# Mutational analysis of a nanobody against a Streptomyces DUF4288 protein

The starting design was a nanobody (VHH) that sat against a DUF4288 domain-containing protein from Streptomyces, meeting it through CDR2, the adjoining framework and CDR3. All structures and changes in binding described here were computed, not measured in the laboratory.

Target: MPSSEEDVTGAPYIAIVLMESSSDSAEYVPLYQEDIVLIHARDEDAARHAAEQRARRSESSFLNEDGQKITWRLKTIVDVQEAQDTDLTQDADLYSRHFRDYVAYEKFEPLLSGEEL

Starting design: QVQLVESGGGSVQAGGSLRLSCAASGNIDSINILGWFRQAPGKEREGVAALNLLIKEKYYADSVKGRFTVSLDNAKNTVYLQMNSLKPEDTALYYCAAARSSRAPILFSVDAYDYWGQGTQVTVSA

Backbone model:
Amino acid sequence: MPSSEEDVTGAPYIAIVLMESSSDSAEYVPLYQEDIVLIHARDEDAARHAAEQRARRSESSFLNEDGQKITWRLKTIVDVQEAQDTDLTQDADLYSRHFRDYVAYEKFEPLLSGEEL
Amino acid sequence: QVQLVESGGGSVQAGGSLRLSCAASGNIDSINILGWFRQAPGKEREGVAALNLLIKEKYYADSVKGRFTVSLDNAKNTVYLQMNSLKPEDTALYYCAAARSSRAPILFSVDAYDYWGQGTQVTVSA
């Protein structure tokens, strides 16, 4: 019996992708978007390249309400990690990150601080 | 499932105005982006305006700069497209669309939208 791995050329990776908006207008304050994406790839380097390619294909430009031209571009691939669990039909551990400075984390994370964008 | 019903299309002379409405119903809590698209005869469907509900930002195509305004009435679950200073090149079938995605870069990608209305015709004569 062929396994499901034989139908997929790789393992599941979680990529943390940071996108940045920018404008020629000096008044514009950049907005950031953090994407958590599943990438199937042969190894971590391939997964990182695939995540980068995916992000670059989604780069775009349009106008905002103030008439400023907004461009979305890939800022960085923050991290790439092989998914810890592979069965997504059940509760699954996908990604883990560790740090010690909770105060810095809370200031960064708008969802914890209650600040609005 | 989400249902979208457009209204407000019609014929107008160049320089005129129209307001399109799109009433949304069903599982609308899952929607993060609302968009307006249009398709002229022989052309591909293109994005015109969009509203990202999570970041509360409005976006427009270059071709409608300063002429079109998108808005949302939360109480009525209705999104509007106010079209001013209309030109013959604005003639098209206009579609309302909704996406569960919250990604901003894909606001004008047809493939990013999960739900579509039937379309309402806008005709602008010279």

Residues are numbered sequentially along each chain, not by an antibody scheme. Binder K58 and Y60 formed backbone hydrogen bonds with target E65 and L63, respectively, while binder Y59, L107 and F108 gathered around target F62. In CDR3, A104 and P105 lay against target W72, and R103 formed a salt bridge with target D35. Each candidate was made from, and compared with, the best design so far, termed the reference.

## A to P at position 104 and V to A at 110

These mutations hurt predicted binding. P104 still touched target W72, but its backbone hydrogen bond to target Q33 disappeared, plausibly because proline lacks an amide hydrogen. The bond from binder P105 to target S60 and the salt bridge to target D35 also went. Position 110 made no stable contact in either form.

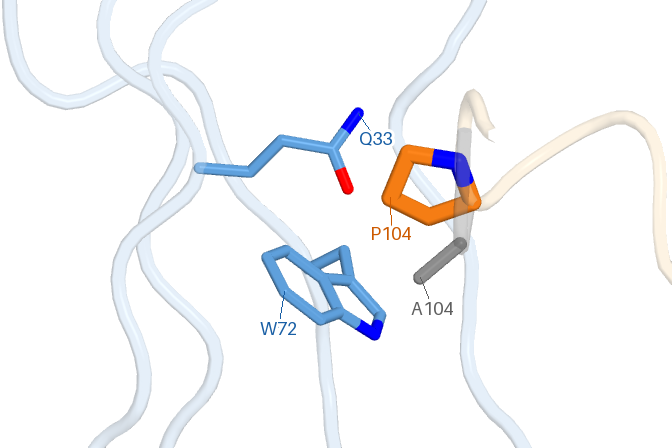
A to P at position 104 beside target Q33 and W72, with the old side chain gray, the new one orange and target residues blue. Dashes in these pictures mark polar contacts in a single prediction; the description keeps to bonds found in a majority of the models.

## K to T at position 58 and R to L at 103

Once both were in the sequence, predicted affinity was far lower. The original residues had formed salt bridges with target E65 and D35, which neither replacement could supply. No reliable pose emerged, so the cause remained uncertain.

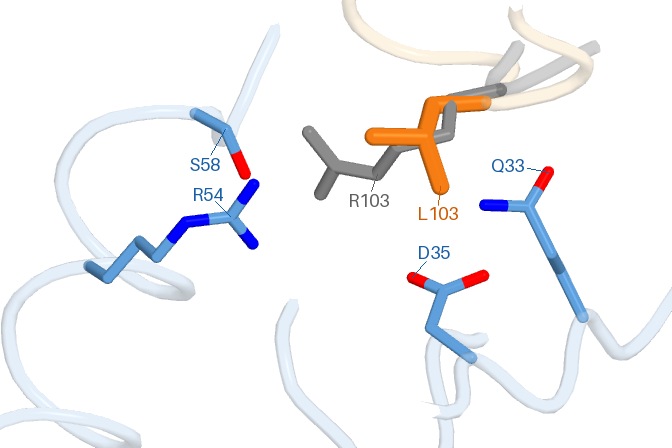
R to L at position 103, with target Q33, D35, R54 and S58.

## S to R at position 102 and R to S at 103

This candidate was predicted to bind about as well as the reference and was not retained. R102, like the serine before it, only grazed target Q33. Position 103 exchanged its salt bridge to target D35 for a hydrogen bond to Q33, suggesting that the bridge was dispensable.

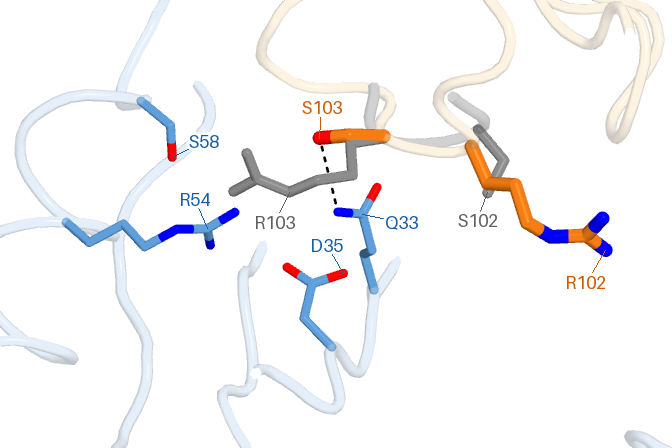
S to R at position 102 and R to S at 103, with target Q33, D35, R54 and S58.

## Y to F at position 59 and R to T at 103

Predicted affinity worsened greatly. F59 preserved the packing against target F62 and N64, whereas T103 scarcely reached target Q33 and D35. Losing arginine's contacts without a replacement hydrogen bond may have been costly, although the missing tyrosine hydroxyl could also have mattered.

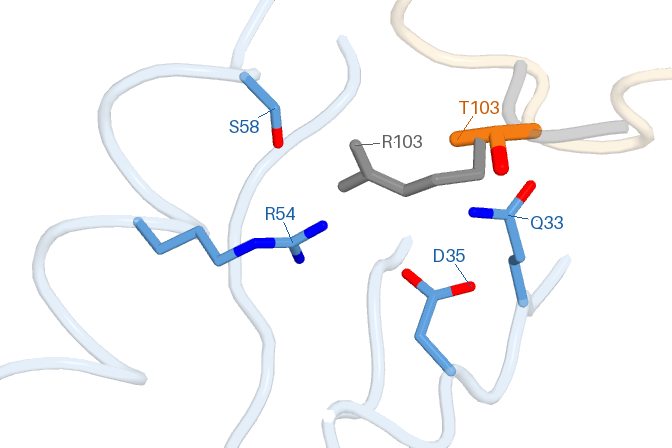
R to T at position 103, with target Q33, D35, R54 and S58.

## Y to F at position 59 and F to G at 108

When evaluated, this pair hurt modelled binding. Glycine removed an aromatic partner of target F62, and F59 kept F62 but lost target N64. Backbone hydrogen bonds to target E65 and S60 also disappeared, suggesting a wider loosening of the interface.

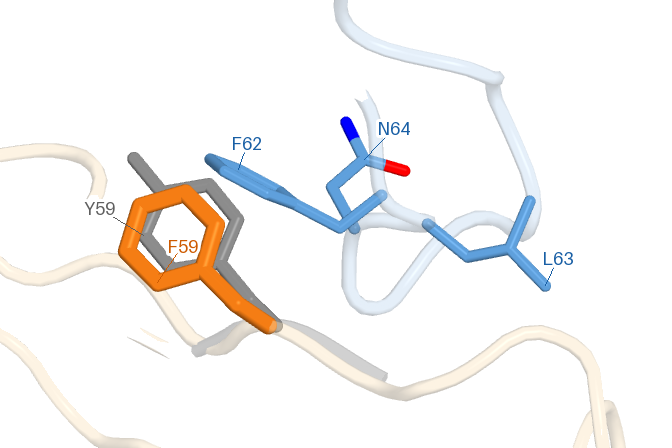
Y to F at position 59, with target F62, L63 and N64.

## R to S at position 103 and L to I at 107

With these mutations in place, predicted affinity was higher, and the candidate became the reference. S103 hydrogen-bonded to target Q33 and removed a positive charge from beside target R54. I107 stayed against target F62, and binder P105 gained contact with Q33. Since S103 had earlier been part of a neutral pair, isoleucine may have contributed, but neither mutation was tested alone.

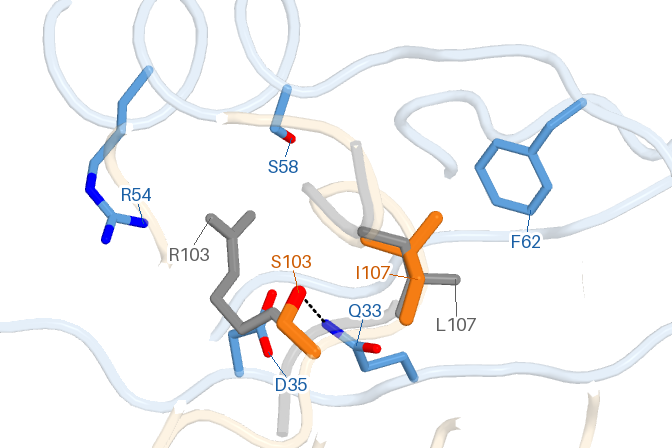
R to S at position 103 and L to I at 107, with target Q33, D35, R54 and F62.

## K to E at position 58 and P to L at 105

This variant was predicted to be a far weaker binder and could not be placed reliably. Glutamate might have repelled target E65, the lysine's former partner. Leucine, meanwhile, replaced a rigid ring that had nestled among target M19, Q33 and W72.

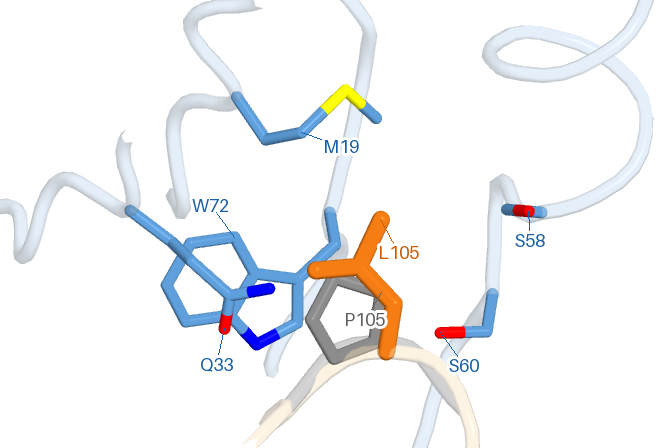
P to L at position 105, with target M19, Q33, S60 and W72.

## A to Q at position 104 and I to T at 106

Computed affinity was roughly maintained, and the reference stood. Q104 kept alanine's backbone bond to target Q33 and its contact with target W72, while T106 still rested on target S58. Both positions apparently tolerated a polar side chain.

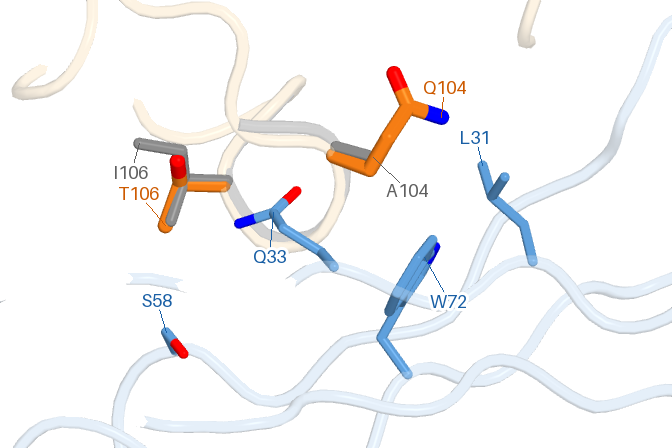
A to Q at position 104 and I to T at 106, with target Q33, S58 and W72.

## K to N at position 58 and I to V at 106

These mutations neither helped nor hurt predicted binding appreciably and were not kept. N58 retained the backbone pairing with target E65 and replaced the salt bridge with a hydrogen bond, so a positive charge seemed unnecessary there. The shorter V106 only brushed target S58.

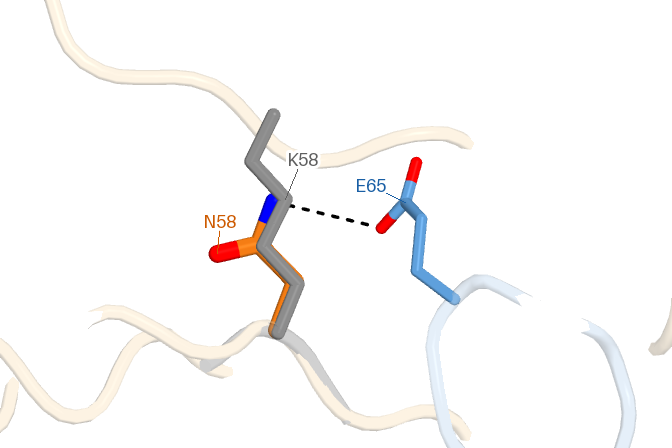
K to N at position 58, with target E65.

## S to F at position 103 and P to I at 105

Once these were introduced, expected affinity was far lower, and no dependable pose was found. Phenylalanine could not reproduce serine's hydrogen bond to target Q33, and isoleucine lacked proline's backbone constraint. Either could have disturbed the fit of CDR3.

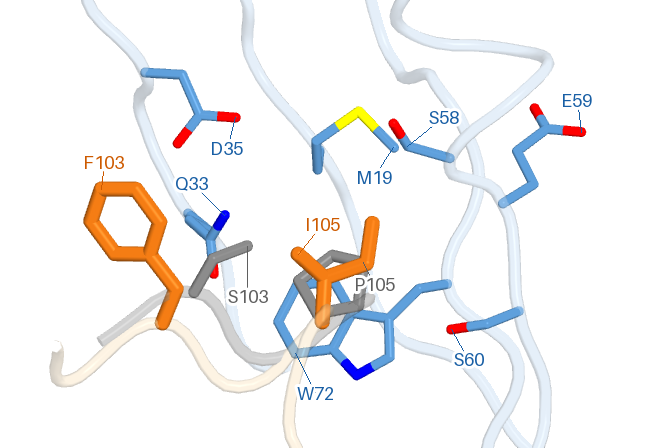
S to F at position 103 and P to I at 105, with target M19, Q33, S60 and W72.

## I to L at position 55

This candidate was modelled as an about equally effective binder, leaving the reference unchanged. The CDR2 side chain moved from target L117 to target L31, apparently trading one hydrophobic contact for a comparable one.

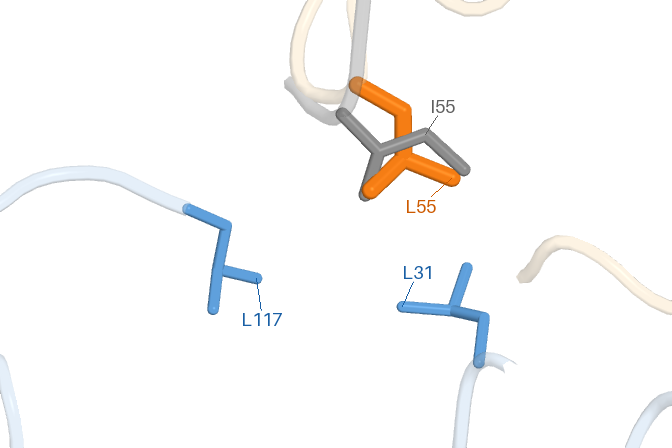
I to L at position 55, with target L31 and L117.

## K to Y at position 58 and Y to G at 59

Predicted affinity worsened sharply. Y58 touched target E65 without the salt bridge or backbone bond, and G59 gave up the packing against target F62 and N64. The pose shifted, and binder S103 and A104 lost their bonds to target Q33, suggesting that CDR2 helped to position CDR3.

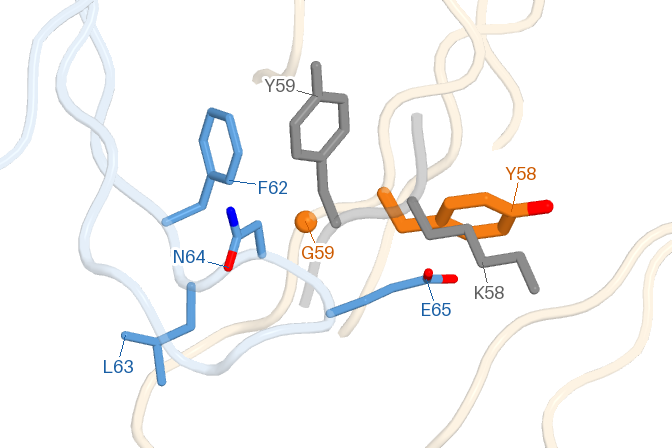
K to Y at position 58 and Y to G at 59, with target F62, L63, N64 and E65.

## I to L at position 106

Evaluated alone, this mutation helped predicted binding and was carried into the reference. Leucine lay against target S58 just as isoleucine had, so the contacts did not explain the gain.

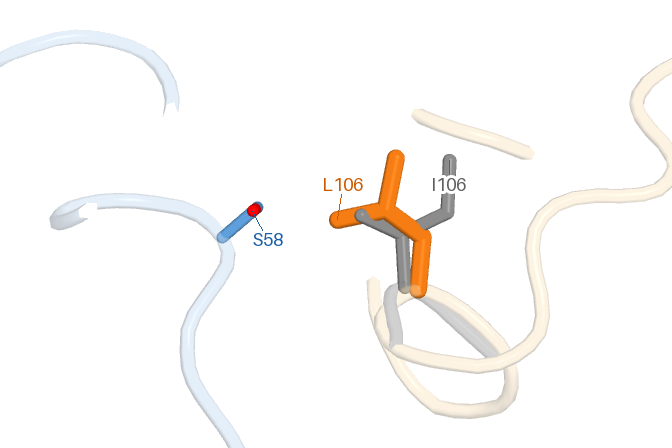
I to L at position 106, with target S58.

## S to H at position 103

With histidine in the sequence, predicted affinity was lower. H103 hydrogen-bonded to target D35 as well as Q33, but binder P105 lost its contact with Q33. The larger side chain may have unsettled the loop enough to outweigh the extra bond.

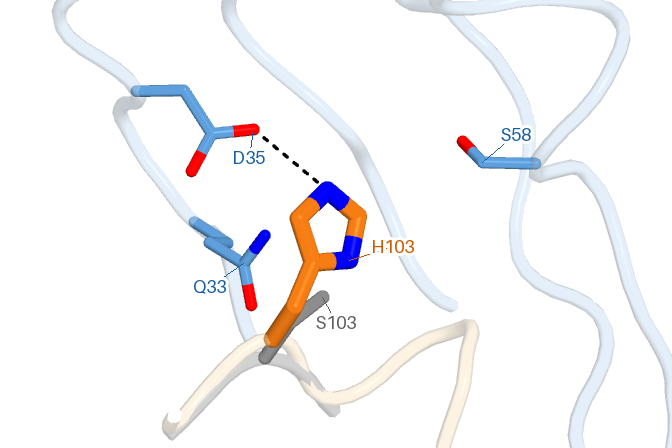
S to H at position 103, with target Q33, D35 and S58.

## L to Q at position 106 and I to P at 107

This candidate was predicted to bind far more weakly than the reference. Q106 added hydrogen bonds to the backbone of target S58 and E59, and P107 still met target F62. The contacts offered no explanation, although proline may have strained the loop.

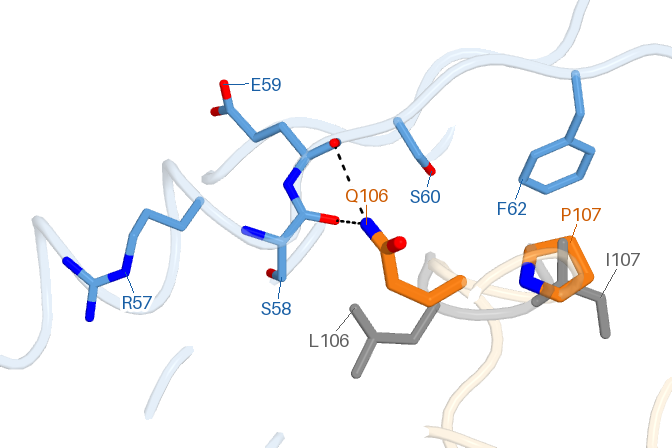
L to Q at position 106 and I to P at 107, with target S58, E59 and F62.

## A to M at position 104 and I to N at 107

Modelled affinity worsened. M104 kept alanine's contacts and also reached target L31, while N107 remained against target F62. A polar amide probably suited that ring less well than isoleucine, though the two mutations were not separated.

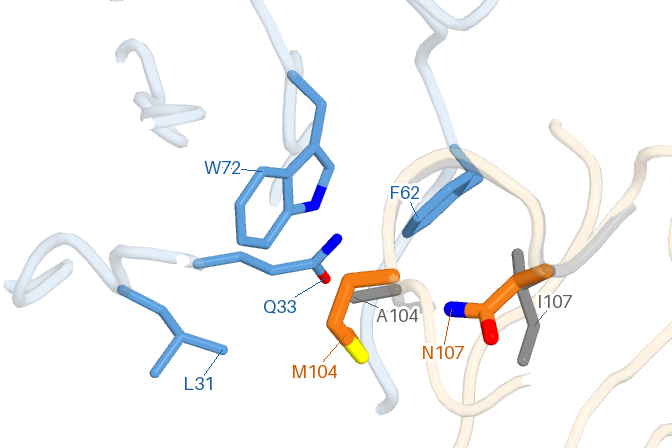
A to M at position 104 and I to N at 107, with target L31, Q33, F62 and W72.

## N to H at position 52 and A to V at 104

This pair helped predicted binding and became the reference. V104 kept the backbone bond to target Q33 and touched target F62 as well as W72, while binder P105 gained contact with target M19. Position 52 had no lasting contact before or after. Fuller hydrophobic packing by valine was thus the likelier explanation, though an indirect effect of histidine remained possible.

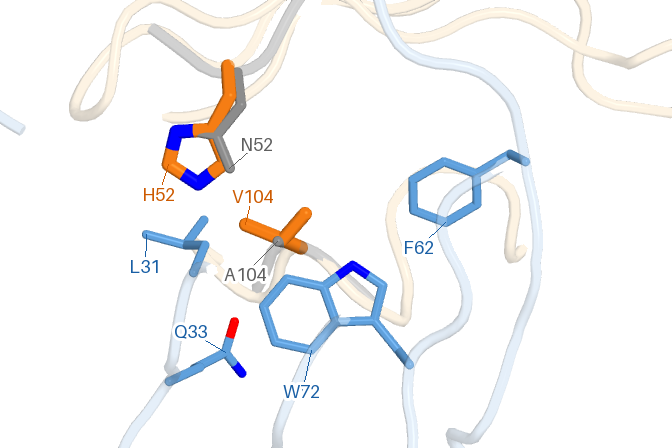
N to H at position 52 and A to V at 104, with target L31, Q33, F62 and W72.

## Y to I at position 59 and P to H at 105

Once both were present, predicted affinity was lower. I59 kept target F62 but lost N64. H105 added hydrogen bonds to target Q33 and S58, yet its neighbors S103, V104 and L106 lost contacts with target Q33, F62 and S58, respectively, perhaps displaced by the larger ring.

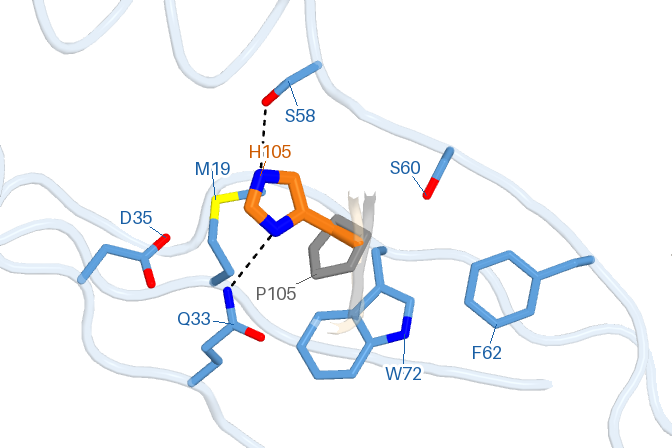
P to H at position 105, with target M19, Q33, S58, S60 and W72.

## The final design and the preferences of the target

The best design combined N to H at position 52, R to S at 103, A to V at 104, I to L at 106 and L to I at 107. It was predicted to bind far better than the starting design, with a confidently modelled interface.

Final design: QVQLVESGGGSVQAGGSLRLSCAASGNIDSINILGWFRQAPGKEREGVAALHLLIKEKYYADSVKGRFTVSLDNAKNTVYLQMNSLKPEDTALYYCAAARSSSVPLIFSVDAYDYWGQGTQVTVSA

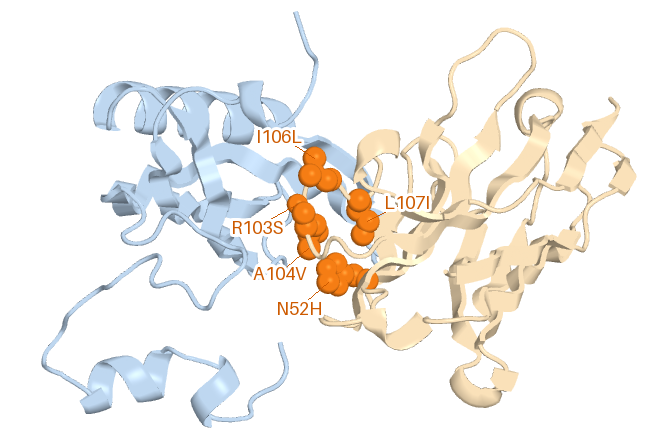
The whole final complex, with the target pale blue, the binder pale orange and the mutated side chains as orange spheres.

The predictions favored a binder that paired its backbone with target E65 and L63 through positions 58 and 60, and enclosed target F62 with Y59, V104, I107 and F108. Lysine or asparagine served at 58. In the final model, binder K56 and D62 also formed salt bridges with target E116 and K69, although neither position was varied.

Within CDR3, the predictions favored a small hydrogen-bonding serine at 103 facing target Q33, a compact hydrophobic residue at 104 against target F62 and W72, proline at 105, leucine at 106 and an aliphatic side chain at 107. They disfavored histidine at 103. On the less certain evidence of paired mutations, they also argued against leucine, threonine or phenylalanine at 103, proline at 104 or 107, asparagine at 107, an acid at 58, and any of the tested replacements for Y59, P105 or F108.